Designing a nanobody against a DUF3060 domain-containing protein

The target is a DUF3060 domain-containing protein from Mycobacteriaceae, possibly a single domain of it.

Target sequence: MKWSALAGVLLGLGAGSLGAAASVHAVPGDIHIYGVHETHVLDCNGGTLFINGVNLTIHAMGTCYAVTTQGSQNTVIADTILNDVTVYGYDTTVYYHNGDPLLFDRGRELGMTNRLQRVPA

Starting nanobody (VHH): EVQLVESGGGLVQPGGSLRLSCAASGVTSSNNVMGWFRQAPGKGREFVATHFSFLGVVRTNYADSVKGRFTISRDNAGNSVYLQMNSLRAEDTAVYYCLFGPFRISGPPGEYSYWGQGTQVTVSS

Modelled complex:
């Protein structure tokens, strides 16, 4: 279709001064976890967390921009998620304590079950 | 680009069986989902069955209306998916569409919505 995703790049760029420019724009770094039957403890540090595995358990401290998962039987327990949670696959759980992310359970439309839920700390 | 071709539809009596096939081309990874949706006259597309494969783990899912009667399966190469339809009923009459959704091991997920052109299944005495 004619939908373009060009939004979000044109804002926030306005400071053209010397090396002491006060404009701070962080590009979240990607954190990629790949594996089977592993447990990881990490700090998202403002980045996007990509999880590609089977039966992974991820304790994501700090602030995640987004969490995206593929595979099955994965569990993510996050402190804060800002933008979105997107789950492809099945039997995956994403819990988060803070934030108001958009929740996309892309597995549900294919008959799969997942759990995306804000939970008390 | 992924291309999907369905076959195996036709006319069958109530209680009969059919086997649908979907041949995929352009598939480069065994990590994907394939499945079947159907559309009866005057209705929207309805989920039928999926075959999920990721890192060697396989899961199948079925709509409640077909559970126990339909079986989804896949060839060893992963390029074709099949739907064995048993104990067919008039309500199963529809165009059946194959679906393919790739998964990426790293980076953002790929496009879900590759569809075939459909194959007609008619259950009538």
């Amino acid at each position: 279709m004619k939908w373009s995703a060009l939004a979000g790049v044109l804002l926030g760029l306005g400071a053209g001064s010397l090396g002491a420019a006060a404009s701070v724009h962080a590009v979240p770094g990607d954190i990629h976890i790949y594996g089977v039957h592993e447990t990881h403890v990490l700090d998202c540090n403002g980045g996007t967390l990509f999880i590609n595995g089977v039966n992974l358990t991820i304790h994501a401290m700090g602030t995640c921009y987004a969490v995206t998962t593929q595979g099955s039987q994965n569990t993510v327990i996050a402190d804060t998620i800002l933008n979105d949670v997107t789950v492809y696959g099945y039997d995956t759980t994403v819990y988060y304590h803070n934030g108001d992310p958009l929740l996309f359970d892309r597995g549900r439309e294919l008959g799969m079950t997942n759990r995306l839920q804000r939970v008390p700390a | 680009e992924v291309q999907l071709v369905e076959s195996g539809g036709g006319l069958v009596q109530p209680g009969g069986s059919l086997r649908l096939s979907c041949a995929a081309s352009g598939v480069t990874s065994s990590n994907n989902v394939m499945g079947w949706f159907r559309q009866a006259p005057g209705k929207g597309r309805e989920f039928v069955a999926t075959h999920f494969s990721f890192l060697g783990v396989v899961r199948t899912n079925y709509a409640d209306s077909v559970k126990g009667r339909f079986t989804i399966s896949r060839d060893n190469a992963g390029n074709s998916v099949y739907l064995q339809m048993n104990s067919l009923r008039a309500e199963d009459t529809a165009v059946y569409y194959c679906l393919f959704g790739p998964f990426r091991i790293s980076g953002p997920p790929g496009e879900y919505s590759y569809w075939g052109q459909g194959t007609q299944v008619t259950v009538s005495s």

The site spans the target's strands around Y34, N52 and Q70, its loops at G71, G89, Y90 and M112, and a helix bearing L110. Numbering is sequential along each chain, not by an antibody scheme, and all mutations are in the binder. Every structure and outcome here is computed, not measured in an assay.

1. Binder I105 in CDR3 touches target Y34 and hydrogen-bonds through its backbone to target N52, while binder G110 has no steady contact. True or false: the I105T, G110M variant is predicted to bind less tightly than the start. Result: False; it is predicted to bind more tightly and becomes the running best. T105 keeps only the Y34 contact, and M110 grazes target Q70 and Y88. These contacts do not clearly explain the gain.

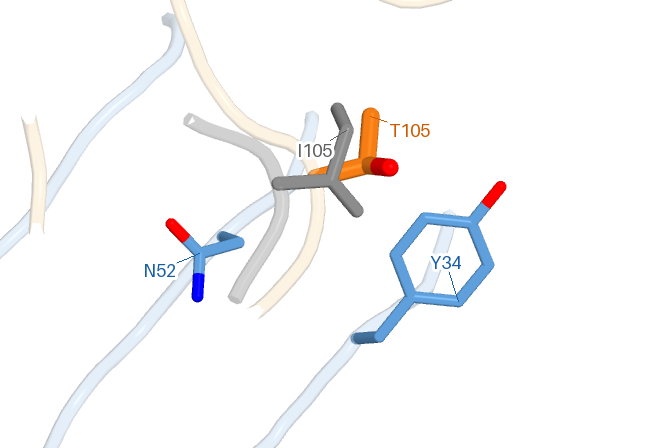
I105T beside target Y34 and N52, with the old side chain gray, the new one orange and target residues blue. The close-ups each come from a single predicted structure, whose polar contacts are dashed; a bond that most other predictions lack is treated as absent in the text.

2. In CDR3, binder F103 rests on target Q70, and S106 has no regular partner. True or false: relative to the running best, F103N with S106F would favor binding. Result: False; predicted binding is about the same, and neither is kept. N103 still meets Q70, while F106 brushes target Y34 and N52. An aromatic ring at 103 appears dispensable.

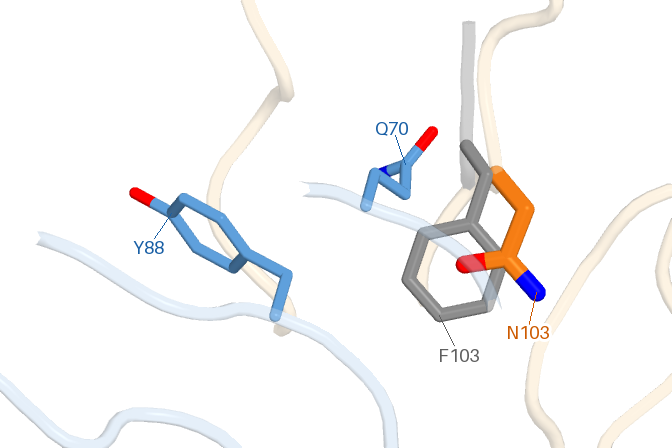
F103N with target Q70 and Y88.

3. Binder F52 in CDR2 lies against target G71, G89, Y90 and M112, and the backbone of R104 in CDR3 hydrogen-bonds to target Q70. What's the likely effect of F52L with R104W? Result: A predicted loss in binding, so both are dropped. W104 keeps the backbone bond, but L52 reaches only Y90. Binder V33 and T50 lose target L110, although R59 gains a backbone bond to target Y90. Leucine may underfill the ring's space, but the tryptophan could also contribute.

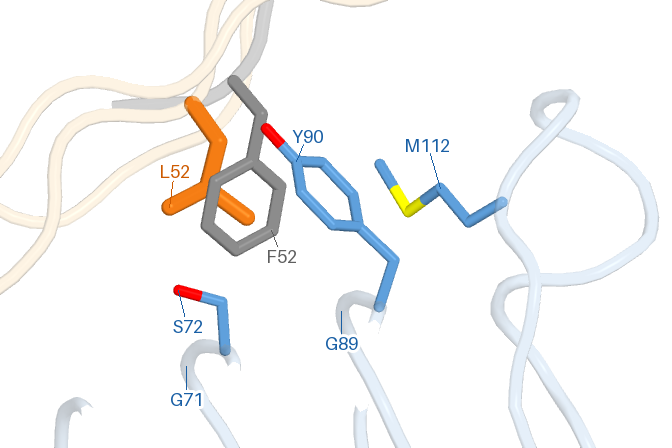
F52L with target G71, S72, G89, Y90 and M112.

4. Binder R104 makes its backbone bond to target Q70, and Y112 in CDR3 contacts target Y88, R106 and L110. In the model, does R104L with Y112N tighten or loosen the complex? Result: Neither; the running best stands. L104 retains the bond, N112 has no steady contact, and binder V33 and F52 pick up target M112 and S72, respectively. The tyrosine's packing seems either unimportant or compensated.

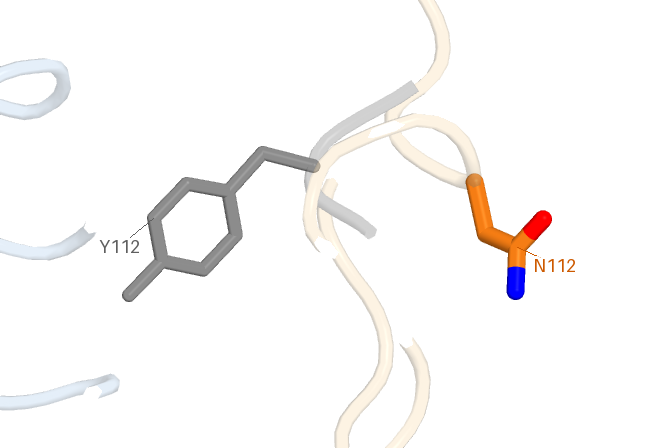
Y112N, with the old binder laid onto the new pose and no target residue near enough to draw.

5. Binder L99 in CDR3 presses on target L110. Does L99V cost anything in binding? Result: Yes, predicted binding weakens, and leucine stays. V99 hardly reaches L110, though new contacts appear elsewhere, with target H32, F50 and V54. Valine, one carbon smaller, probably leaves a gap in the nonpolar packing around L110.

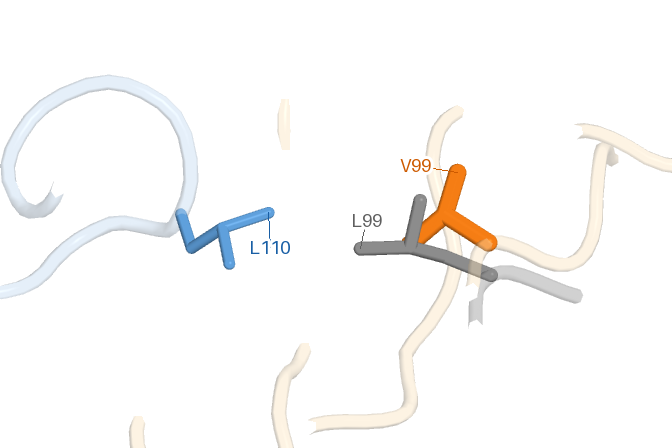
L99V next to target L110.

6. Binder T105 touches target Y34, and P109, also in CDR3, sits on target T68 and Y88. True or false: the T105V, P109Y variant is predicted to bind less tightly than the running best. Result: False; modelled binding is roughly equal, and the pair is set aside. V105 keeps Y34, while Y109 covers target F50, T68, Q70 and Y88 and hydrogen-bonds to target N52. Losing proline's rigidity may offset the wider contact.

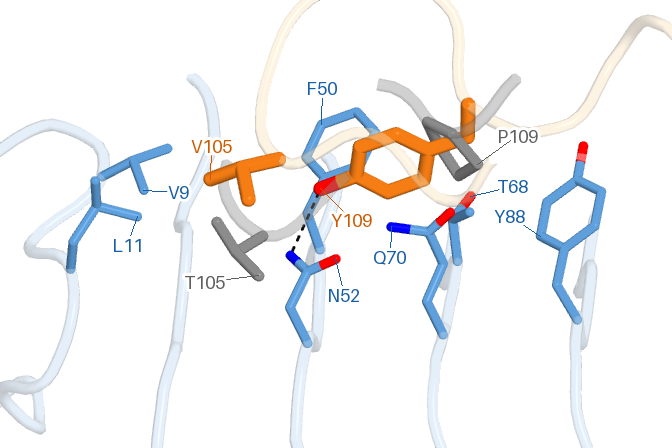
P109Y and T105V with target residues including F50, N52, T68, Q70 and Y88.

7. Binder S53 in CDR2 makes no lasting contact, and T105 meets target Y34. True or false: relative to the running best, S53N with T105I would favor binding. Result: False; computed binding is essentially unaffected, so neither carries forward. N53 also lacks a partner, and I105 still touches Y34. Position 105 seems to accept threonine, valine or isoleucine, all beta-branched.

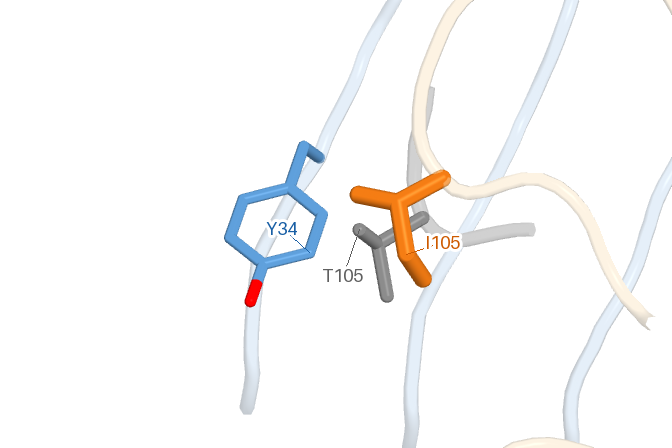
T105I beside target Y34.

8. Binder T50 in CDR2 touches target L110 and hydrogen-bonds to its backbone, while F52 lies on target G71, G89, Y90 and M112. What's the likely effect of T50I with F52S? Result: A large predicted loss, and the variant is discarded. No reliable pose emerges, so its contacts are unknown. Isoleucine lacks threonine's hydroxyl and serine lacks the ring's bulk; either or both could be responsible.

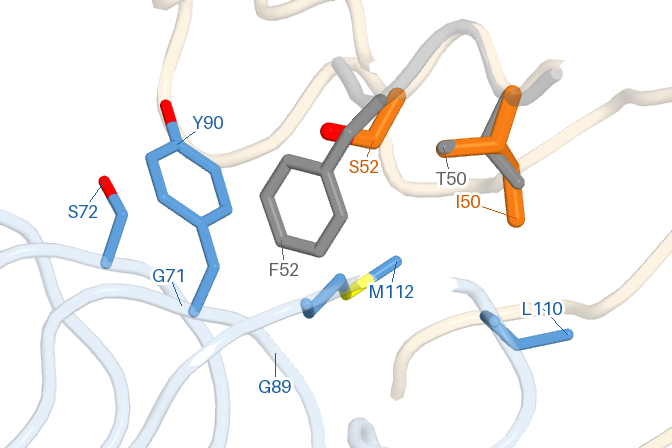
F52S and T50I laid onto the earlier pose, with target G71, S72, G89, Y90, L110 and M112.

9. Binder V33 in CDR1 sits against target L110. In the model, does V33F tighten or loosen the complex? Result: It loosens the modelled complex, so valine remains. F33 still touches L110, leaving the loss unexplained by contacts; the ring may be too bulky here.

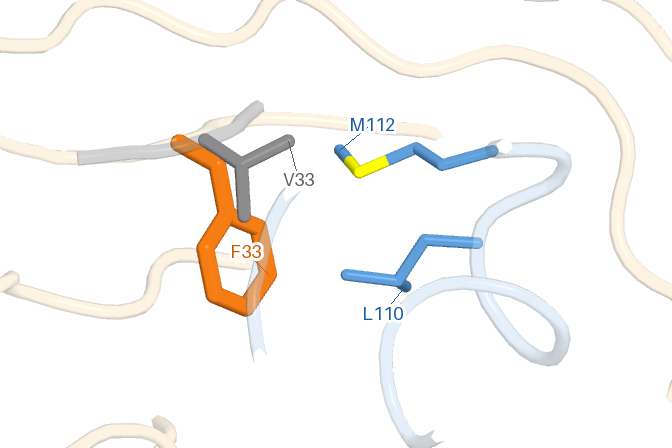
V33F with target L110 and M112.

10. Binder F52 contacts target G71, G89, Y90 and M112. Does F52Y cost anything in binding? Result: No, predicted binding improves, giving a new running best. Y52 keeps those contacts, adds target Y88, and hydrogen-bonds to the backbones of G71 and Y88. Its hydroxyl probably satisfies polar backbone groups while the ring preserves the packing.

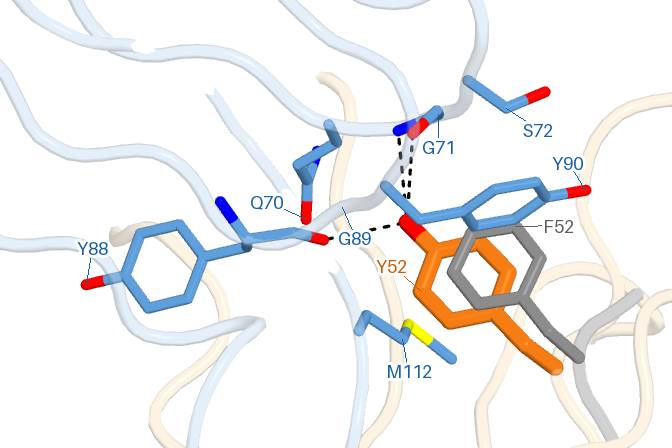
F52Y among target Q70, G71, S72, Y88, G89, Y90 and M112.

11. Binder Y52 bonds to target G71 and Y88 while packing against the nearby loops, and T105 touches target Y34. True or false: the Y52E, T105M variant is predicted to bind less tightly than the running best. Result: True, by a wide computed margin, and it is rejected. The binder cannot be placed with confidence. Burying a charge in the ring's place is a plausible cause, though T105M is not tested separately.

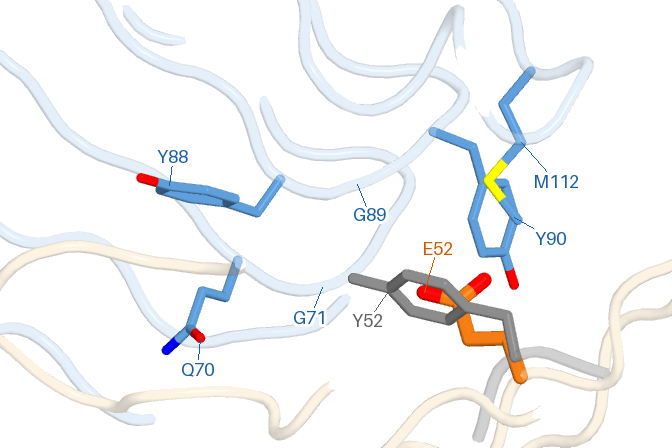
Y52E laid onto the earlier pose, with target Q70, G71, Y88, G89, Y90 and M112.

12. Binder Y52 holds the same contacts, and V58 in CDR2 only skims target Y90. True or false: relative to the running best, Y52R with V58P would favor binding. Result: False; it strongly disfavors predicted binding and is dropped. Again there is no trustworthy pose. Charged, flexible arginine may fit the ring's site poorly, and proline could distort CDR2.

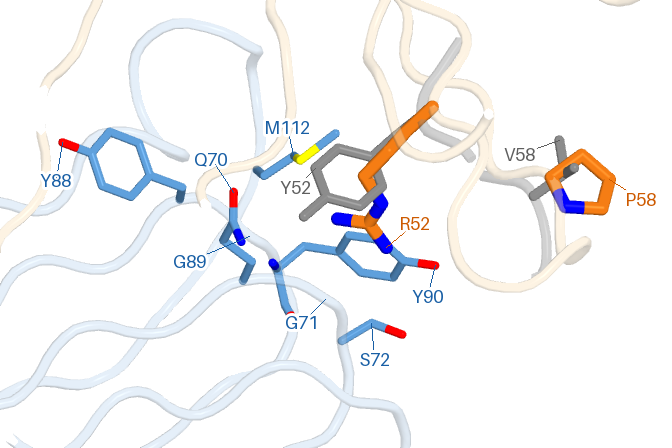
Y52R and V58P laid onto the earlier pose, with target residues including G71, Y88, Y90 and M112.

13. Binder R104 engages target Q70 through its backbone. What's the likely effect of R104P? Result: A large predicted loss, so the running best is unchanged. The Q70 bond survives, while binder Y52 loses its bond and packing with target Y88. That alone seems too little to explain the drop; proline may force an unfavorable CDR3 shape.

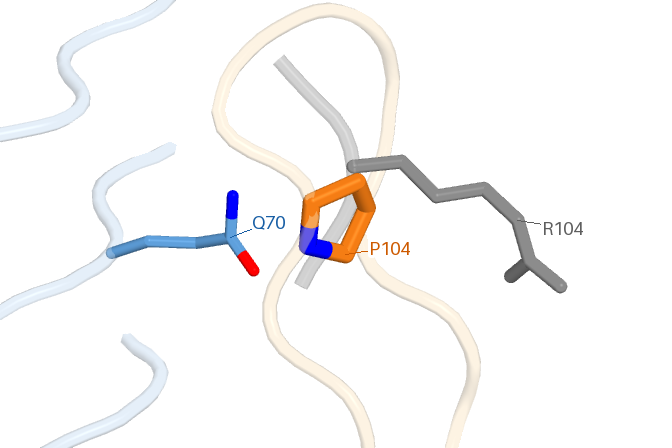
R104P beside target Q70.

14. Binder S113 in CDR3 has no consistent target contact. In the model, does S113R tighten or loosen the complex? Result: It tightens the modelled complex and joins the running best. R113 forms a salt bridge with target E109, hydrogen-bonds to the backbone of target R106 and leans on target L110. These gains apparently outweigh R106's nearby positive charge. Elsewhere, binder P108 and P109 add contacts, while Y52 loses target Y88 and T105 loses target Y34.

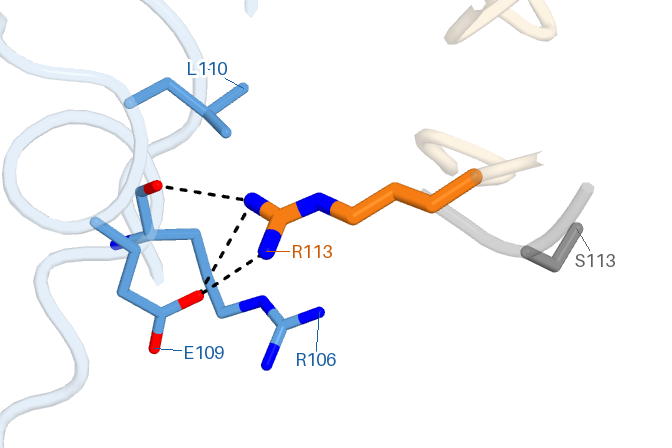
S113R with target R106, E109 and L110.

15. Binder Y52 now hydrogen-bonds to the backbone of target G71 and touches target G71, G89, Y90 and M112. Does Y52F cost anything in binding? Result: Yes, predicted binding falls sharply, and tyrosine stays. F52 keeps the packing without the bond, and binder P108, P109 and R113 each lose a contact. Only the hydroxyl is removed, which suggests that its bond helps seat the wider interface.

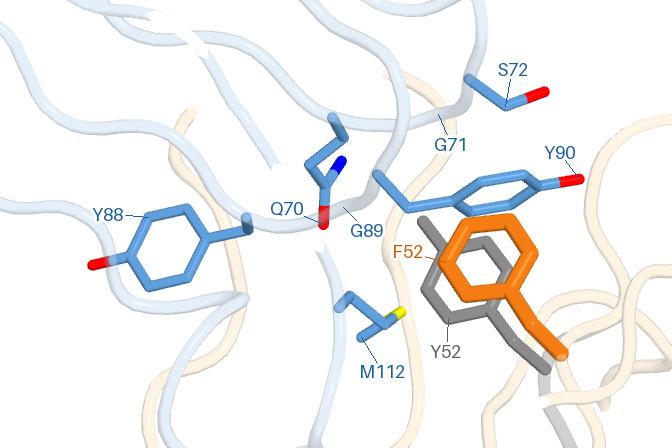
Y52F among target Q70, G71, S72, Y88, G89, Y90 and M112.

16. Binder F103 rests on target Q70, to which R104 makes a backbone bond. True or false: the F103M, R104L variant is predicted to bind less tightly than the running best. Result: False; it is predicted to bind more tightly, and both mutations are kept. Both Q70 contacts persist, and binder T105 regains target Y34. The loop may settle better, but neither mutation can be credited alone; R104L gave no gain when paired with Y112N.

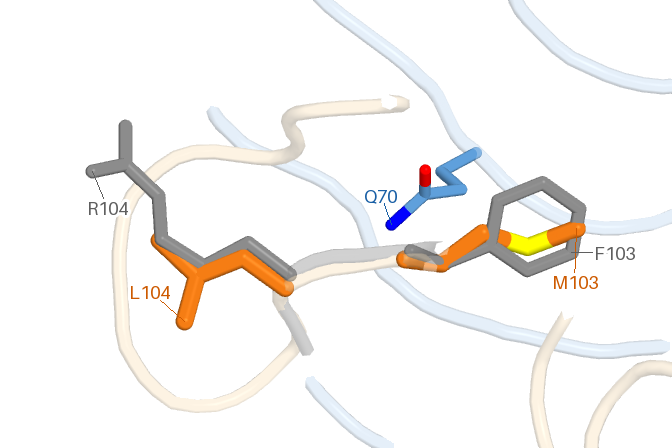
R104L and F103M beside target Q70.

The overall best is variant 16, which carries F52Y, F103M, R104L, I105T, G110M and S113R. It is predicted to bind far better than the start, with a confidently modelled interface.

Final sequence: EVQLVESGGGLVQPGGSLRLSCAASGVTSSNNVMGWFRQAPGKGREFVATHYSFLGVVRTNYADSVKGRFTISRDNAGNSVYLQMNSLRAEDTAVYYCLFGPMLTSGPPMEYRYWGQGTQVTVSS

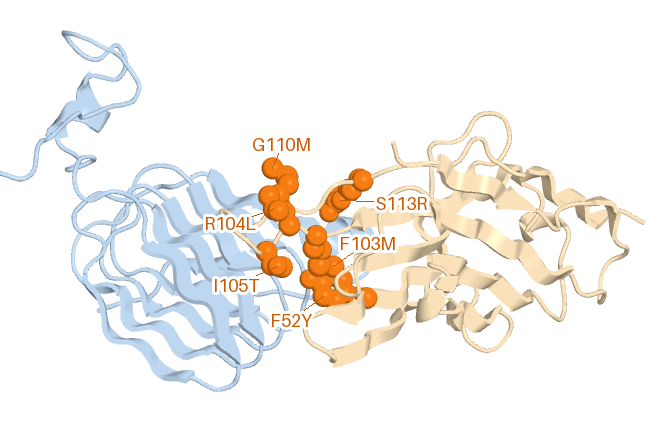
The final complex, with the target pale blue, the binder pale orange and side chains that differ from the start as orange spheres.

What does this target want from a binder? The predictions favor tyrosine at binder position 52, with its ring against target G89, Y90 and M112 and its hydroxyl bonded to the G71 backbone. They favor a snug, mostly nonpolar surround for target L110, made by binder V33, T50 and L99 and the untested framework residues F37 and F47. Arginine at binder 113 adds a partner for target E109. Along the target's strands, the favored CDR3 pairs M103 with L104 and keeps the backbone bond to target Q70, while binder 105 appears tolerant.

The predictions disfavor phenylalanine at binder 33, valine at 99 and proline at 104. Every variant with a nonaromatic residue at 52 also fares worse, although each carries a second mutation.